Binding to a carboxylate-rich protein surface poses a problem of solvation: charged groups are well satisfied by water, and a binder must compensate for whatever water it displaces. The site considered here, on a PRC-barrel domain containing protein from Halobacteriales, mixed such groups with neutral and basic residues across its strands and loops. The binder was a nanobody, and both chains were numbered sequentially rather than by an antibody scheme.

Target sequence: MASDANITESDEGKNVVGSGGNDIGRVVEVSGGQAHVEPDPDISDTVMSKLGWGSRSEDSFPLDESDIDTVTDNEIRLRSL

Starting nanobody sequence: QVQLQESGGGLVQAGGSLRLSCTASGRTFRVYDMGWFRQAPGKEREFVATVNHNGDSTDYADSVKGRFTISRDNAKNTVYLQMNSLKPEDTAVYYCAARIFSSSNSPGRFRYWGQGTQVTVSS

Backbone model:
């Protein structure tokens, strides 16, 4: 029930950034209230692993709500990364 | 996954104009930044123009500034390249491409590519 994690289709196209503002990816689809994120091509394997994104062969990955800190009009900011 | 298809290429005389279109299918077009690249025989693929996902930021190669205009229509899932004042040096296969970030205009940053459309500018 964190107040900031209510993902809807209006969040498609938002940039996903780490806590320091570093580029993580972009929301390319929202389905069932869950954001699916296409990662930045330069994302490190360490960041992928921390997000549970295990295979670079997939185009996009579900973003776990527990990783989200805030959702603003312009971006989804993650807790640490 | 987005599939991209270019159209509108052809033969045009120097000084003429041509408009290229690229239509997208698959994942929602409006979330991607879009670009145009071109490749002449024996040369590396080069950046031409980009437009961000909501249409409010564009960038151009110096060689086309003032002559080419990129635009997009998200309702039609289409990006355009209006090419004016064409020169024989503009002769190339033109490719539509899509990415999620605009950190660089190198081809390696674009994940999805069309098959290309030939533009030939005769003198």

All structures and effects on binding were computed, and none was tested by experiment. Each mutant was made from, and compared with, the best design so far, termed the template, and its mutations were carried forward only if predicted binding improved. Mutations always refer to the nanobody, whose binding loops are CDR1, CDR2 and CDR3.

## Mutant 1: R30Y and R111H

With R30Y in CDR1 and R111H in CDR3, predicted binding went down. The arginines had formed salt bridges with target E12 and E38, respectively, and without them no reliable pose emerged. Lost charge pairing was a plausible cause, although it could not be assigned to either position.

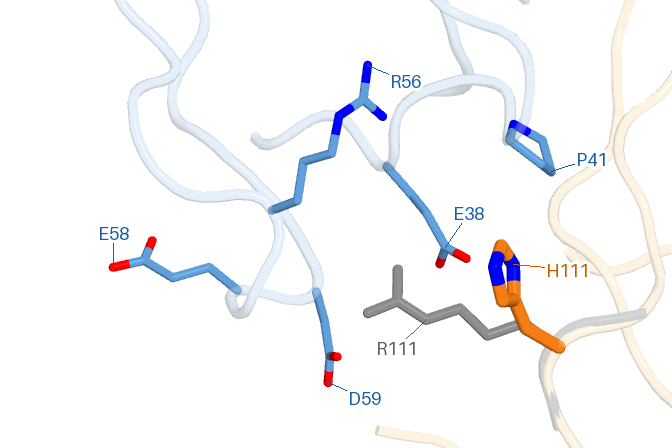
R111H laid onto the template's pose near target E38, P41 and D59, with the old side chain gray, the new one orange and target residues blue. Each close-up shows one of several predicted models, with close polar atoms joined by dashes; only those that persist from model to model count as bonds in the text.

## Mutant 2: Y32Q

Predicted engagement of the target by the Y32Q mutant waned. This CDR1 tyrosine had rested against target V28 and hydrogen-bonded to E38, whereas the mutant could not be placed with confidence. Glutamine can also donate hydrogen bonds, so the rigid ring may have mattered.

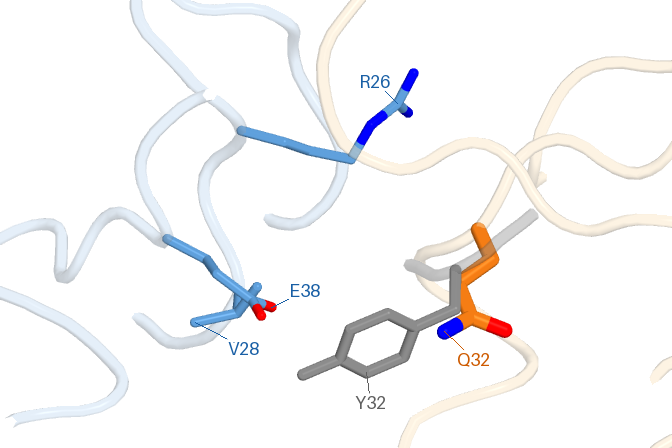
Y32Q with target R26, V28 and E38.

## Mutant 3: D33N and F101Y

For the mutant combining D33N in CDR1 with F101Y in CDR3, the computed strength of binding shrank, and the pose became uncertain. D33N removed the charge paired with target R26, while F101Y added a hydroxyl to a ring that had lain across target N15, D23, G25 and D40. Either could have been responsible.

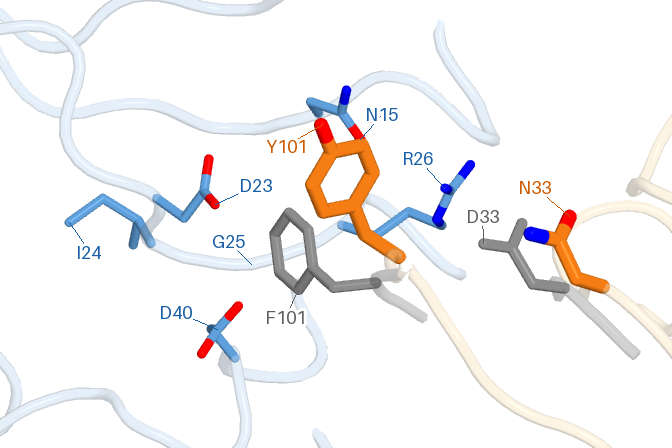
D33N and F101Y with target N15, D23, G25, R26 and D40.

## Mutant 4: F101L

There was reason to expect that F101L left binding about the same. Leucine kept the packing against target N15 and G25 without reaching D23 or D40, suggesting that an aromatic ring was dispensable here. The template was retained.

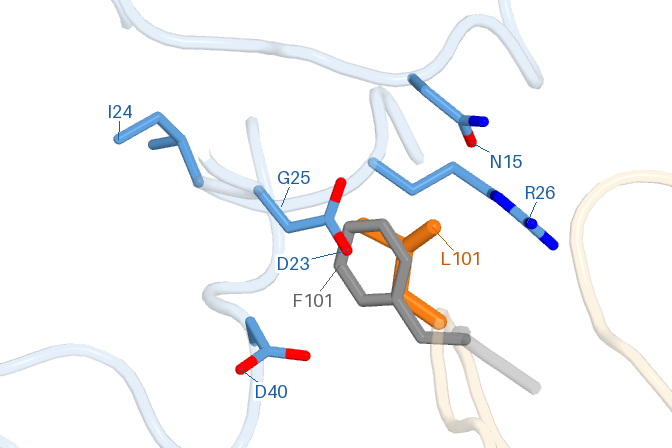
F101L with target N15, D23, G25 and D40.

## Mutant 5: V31F, F101M and R111N

The mutant carrying V31F, F101M and R111N was predicted to associate more readily than the template, and replaced it. In a shifted pose, F31 in CDR1 covered target E12, G13 and V28, as valine had, and M101 met target R26 through packing and a backbone hydrogen bond. N111 gave up the salt bridge to target E38, and binder R30 and D33 lost theirs too, but binder serines 102 to 104 gained hydrogen bonds to target D23 or N15. No single mutation could be credited.

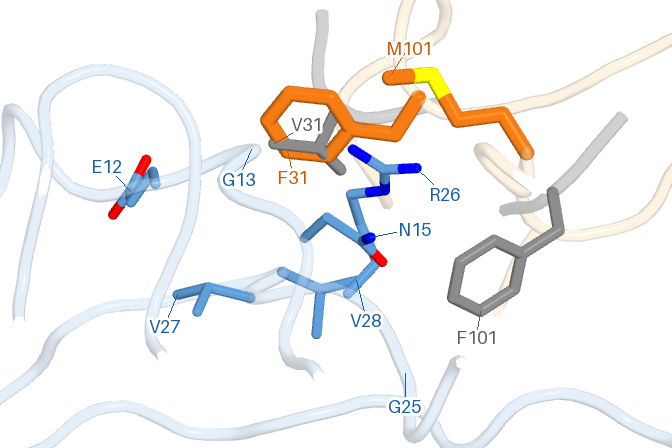
V31F and F101M with target E12, G13, N15, R26 and V28.

## Mutant 6: Y32H and S102R

With Y32H and S102R, predicted binding went up, and both entered the template. H32 preserved tyrosine's packing and hydrogen bond with target E38, consistent with a preference for a polar ring. In CDR3, R102 exchanged serine's hydrogen bond to target D23 for salt bridges with D40 and D42. Binder R30 also recovered target E12, so the gain had several possible sources.

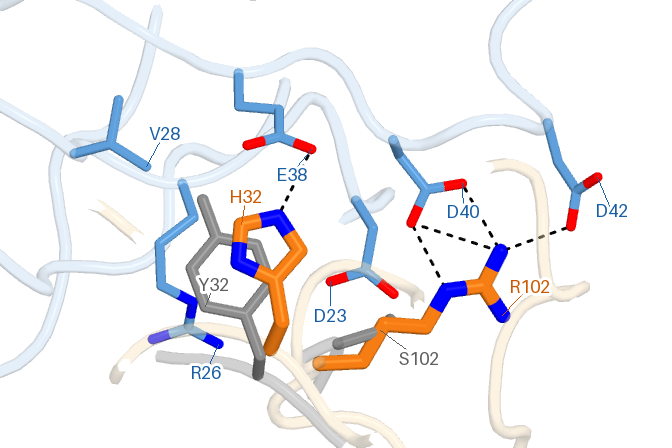
Y32H and S102R with target D23, E38, D40 and D42.

## Mutant 7: T28Y and H53W

Predicted engagement by the T28Y/H53W mutant intensified, making it the template. In CDR1, threonine had touched only target V28, whereas Y28 extended to E38, D59 and S60, hydrogen-bonding to the last. In CDR2, W53 lay against target E12 and G13, where histidine had made no lasting contact. The larger rings probably buried more surface, although the pose also shifted, restoring the salt bridge between binder D33 and target R26.

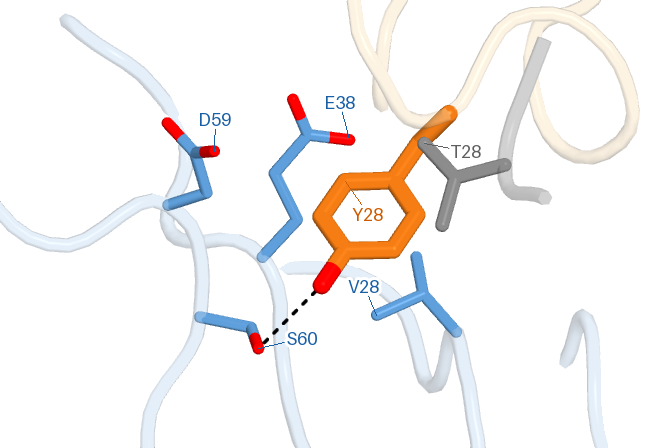
T28Y with target V28, E38, D59 and S60.

## Mutant 8: Y28R and F31M

For the Y28R/F31M mutant, the computed strength of binding shrank sharply. R28 touched only target V28, forming no salt bridge despite the nearby carboxylates, and M31 lost the packing on target E12 and G13. Flexible chains appeared to be poor substitutes for this pair of rings.

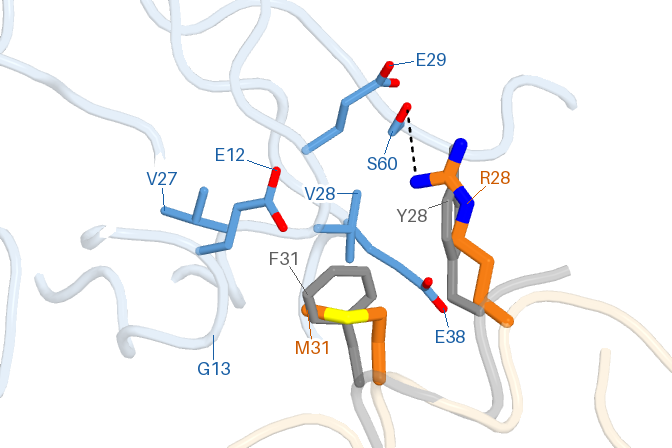
Y28R and F31M with target E12, G13, V28, E38 and S60.

## Mutant 9: Y28T and F31V

Restoring two starting residues through Y28T and F31V was expected to make binding much weaker. T28 contacted only target E38, and V31 only target V28. These short, branched side chains evidently covered too little surface in this pose.

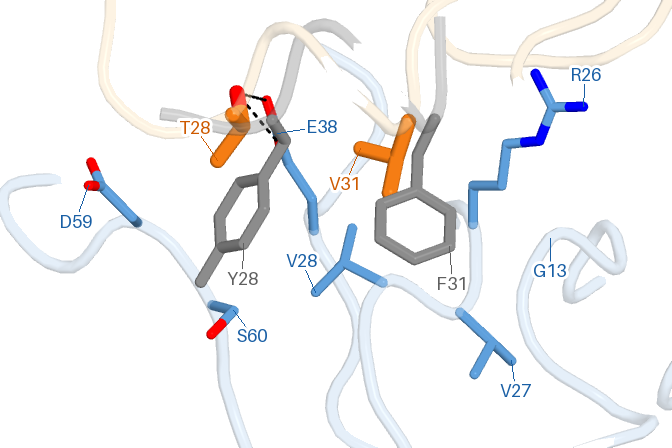
Y28T and F31V with target G13, V28, E38, D59 and S60.

## Mutant 10: R30S, F31S and Y112R

The R30S/F31S/Y112R mutant was predicted to associate far less readily than the template. It lacked the charge paired with target E12, the ring over target G13 and V28, and the CDR3 tyrosine against target P41. No dependable pose was obtained, and these losses could not be separated.

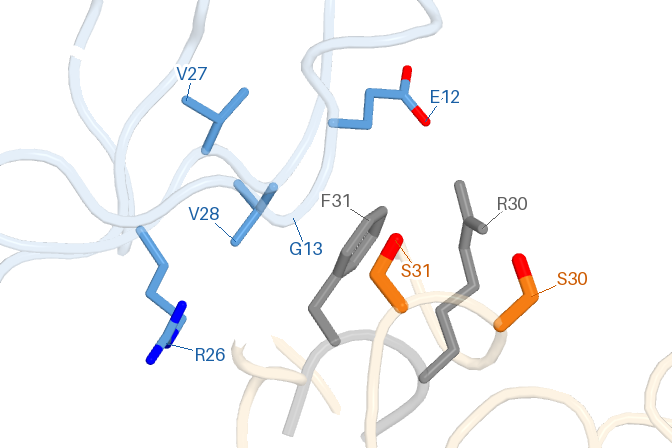
R30S and F31S with target E12, G13, R26 and V28.

## Mutant 11: Y112E

With Y112E alone, predicted binding went down steeply, and the pose was again unresolved. Tyrosine had rested on target P41, and aromatic rings pack well against proline. Glutamate probably both forfeited this packing and brought negative charge toward an acidic loop.

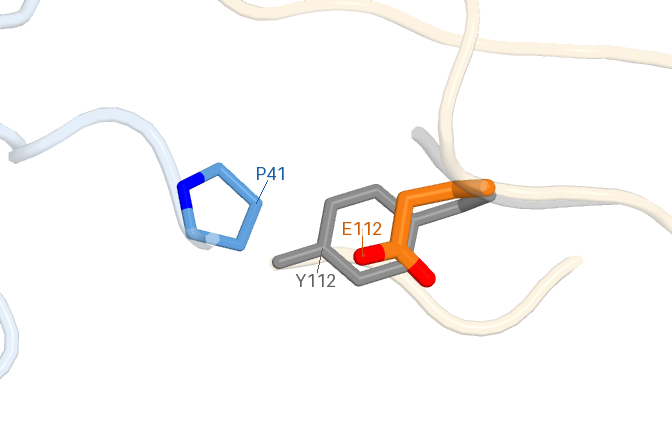
Y112E laid onto the template's pose beside target P41.

## Mutant 12: F31V and R102S

Predicted engagement by the F31V/R102S mutant waned greatly. V31 kept target G13 and V28 but no longer reached E12. R102, whose salt bridges had already disappeared in the template, offered only a backbone hydrogen bond to target N15; serine kept it and added one to target R26. The contacts therefore pointed tentatively to the missing phenyl ring.

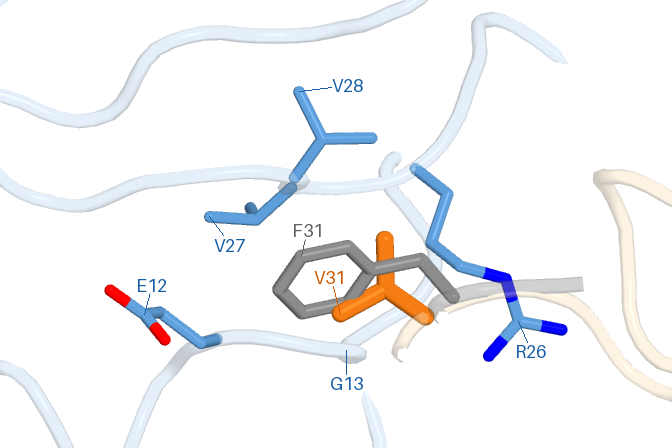
F31V with target E12, G13, R26 and V28.

## Mutant 13: R102G

For the R102G mutant, the computed strength of binding grew, and it became the template. Glycine lost the backbone bond to target N15 and only grazed D23, so its own contacts did not explain the gain. Elsewhere, binder Q1 bonded to the backbone of target R56 and E58, and binder R27 paired with target E29. Glycine's conformational freedom may have let the nanobody settle differently.

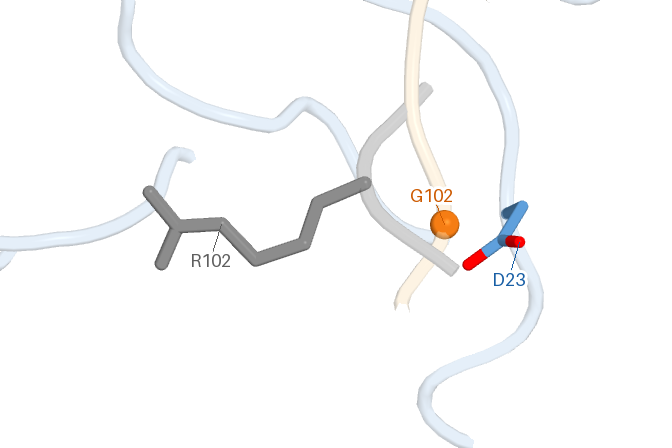
R102G near target D23, with the old binder laid onto the new pose.

## Mutant 14: W53F, I100M and R109Y

Together, W53F, I100M and R109Y were expected to make binding much weaker, and no credible pose was found. W53 had covered target G13 and R26, while in CDR3, I100 had packed against target R26, E38 and D40, and R109 had bridged target D23, D40 and D42. Leaving that acidic cluster without its cation was a likely cost, though not one tested alone.

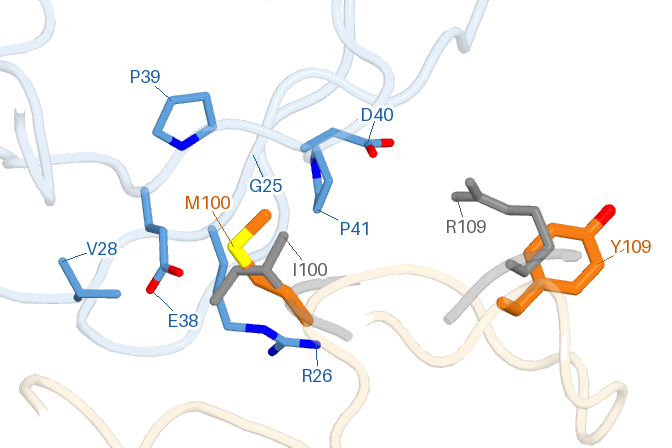
I100M and R109Y with target R26, E38, D40 and P41.

## Mutant 15: Y28N and I100L

The Y28N/I100L mutant was predicted to associate far less readily than the template. N28 kept target V28 and hydrogen-bonded to E38, but lost tyrosine's contacts with E29, D59 and S60. L100 retained target R26 and E38 while trading D40 for P41. The shorter reach at position 28 seemed the larger change, although isoleucine's shape may also have mattered.

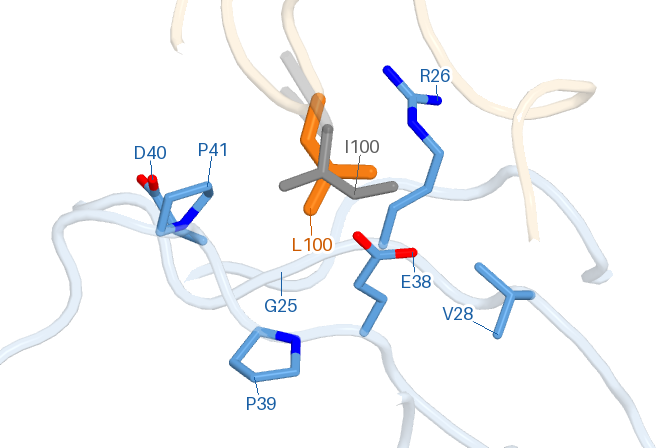
I100L with target R26, E38, D40 and P41.

## Mutant 16: Y28T and W53R

With Y28T and W53R, predicted binding went down markedly. T28 retained only target V28. R53 hydrogen-bonded to the backbone of target G13 but placed its positive charge beside target R26, which lost its salt bridge to binder D33. Repulsion may thus have compounded the lost packing.

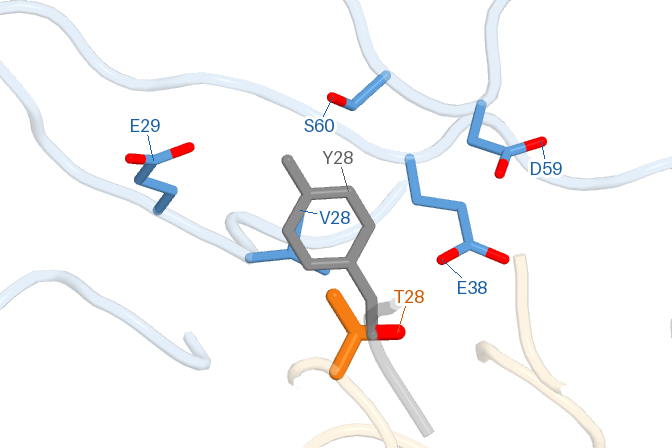
Y28T with target V28, E29, D59 and S60.

## Mutant 17: M101N

Predicted engagement by the M101N mutant waned severely. Methionine had spread across target N15, D23, I24, G25 and D40, whereas asparagine packed only on D23 and hydrogen-bonded to the G25 backbone. Given the earlier tolerance of leucine, this position appeared to need nonpolar bulk more than a hydrogen bond.

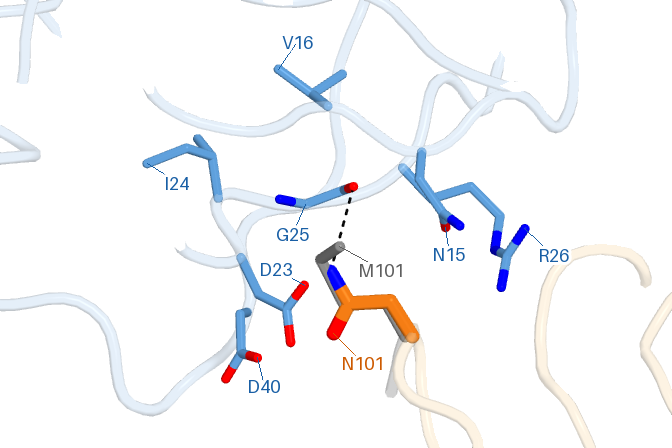
M101N with target N15, D23, I24, G25 and D40.

## Mutant 18: F31Y and D33N

For the F31Y/D33N mutant, the computed strength of binding shrank. Y31 kept phenylalanine's contacts and added a hydrogen bond to target E12, but binder R30 lost its salt bridge to that residue. Neutral N33 scarcely reached target R26. The new hydrogen bond apparently did not repay the lost ion pairs.

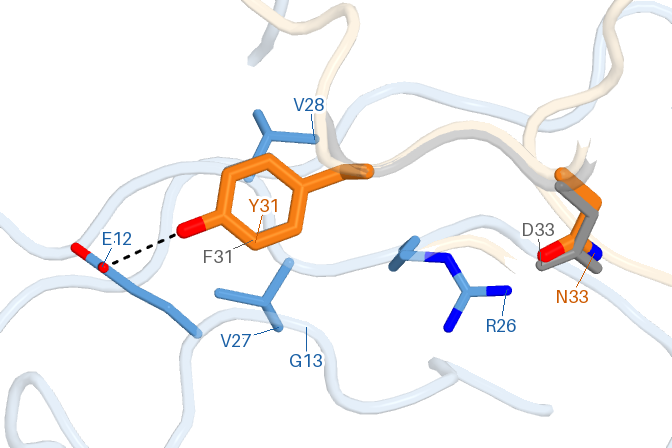
F31Y and D33N with target E12, G13, R26 and V28.

## The resulting design and its site

Mutant 13 was the best design overall, with a confidently modelled interface and far stronger predicted binding than the starting nanobody. It carried T28Y, V31F, Y32H, H53W, F101M, S102G and R111N.

Final nanobody sequence: QVQLQESGGGLVQAGGSLRLSCTASGRYFRFHDMGWFRQAPGKEREFVATVNWNGDSTDYADSVKGRFTISRDNAKNTVYLQMNSLKPEDTAVYYCAARIMGSSNSPGRFNYWGQGTQVTVSS

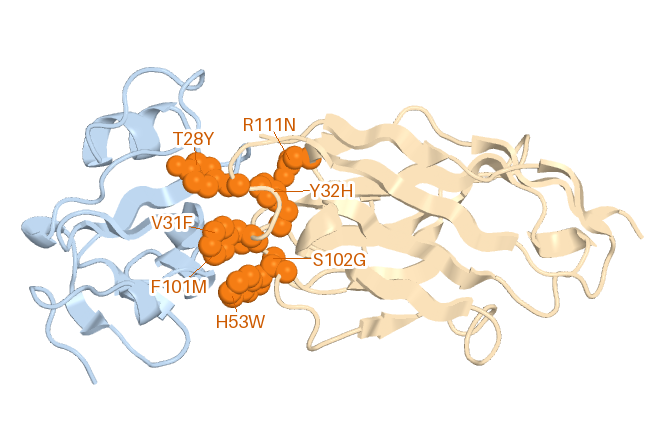
The whole final complex, with the target pale blue, the binder pale orange and side chains that differ from the start as orange spheres.

The predictions favored broad packing over the target's strands: binder Y28 across target V28 and the adjoining D59 and S60, and binder F31 and W53 around target G13 and R26. They also favored a nonpolar chain at binder position 101 over target G25, a polar ring at 32 toward target E38, tyrosine at 112 against target P41, and glycine rather than arginine at 102. Around this core, binder R27, R30 and R109 met target E29, E12 and the D23/D40/D42 cluster, respectively, while binder D33 and I100 held target R26.

The predictions disfavored small or flexible replacements at binder positions 28 and 31, a short polar residue at 101 and an acid at 112. Neutralizing binder D33 and placing a cation beside target R26 also appeared unfavorable, although these changes, like the unfavorable ones at 28 and 31, were examined only in combination. Despite its acidity, the modelled site favored rings and nonpolar chains at its center, with charges placed where they met an opposite partner.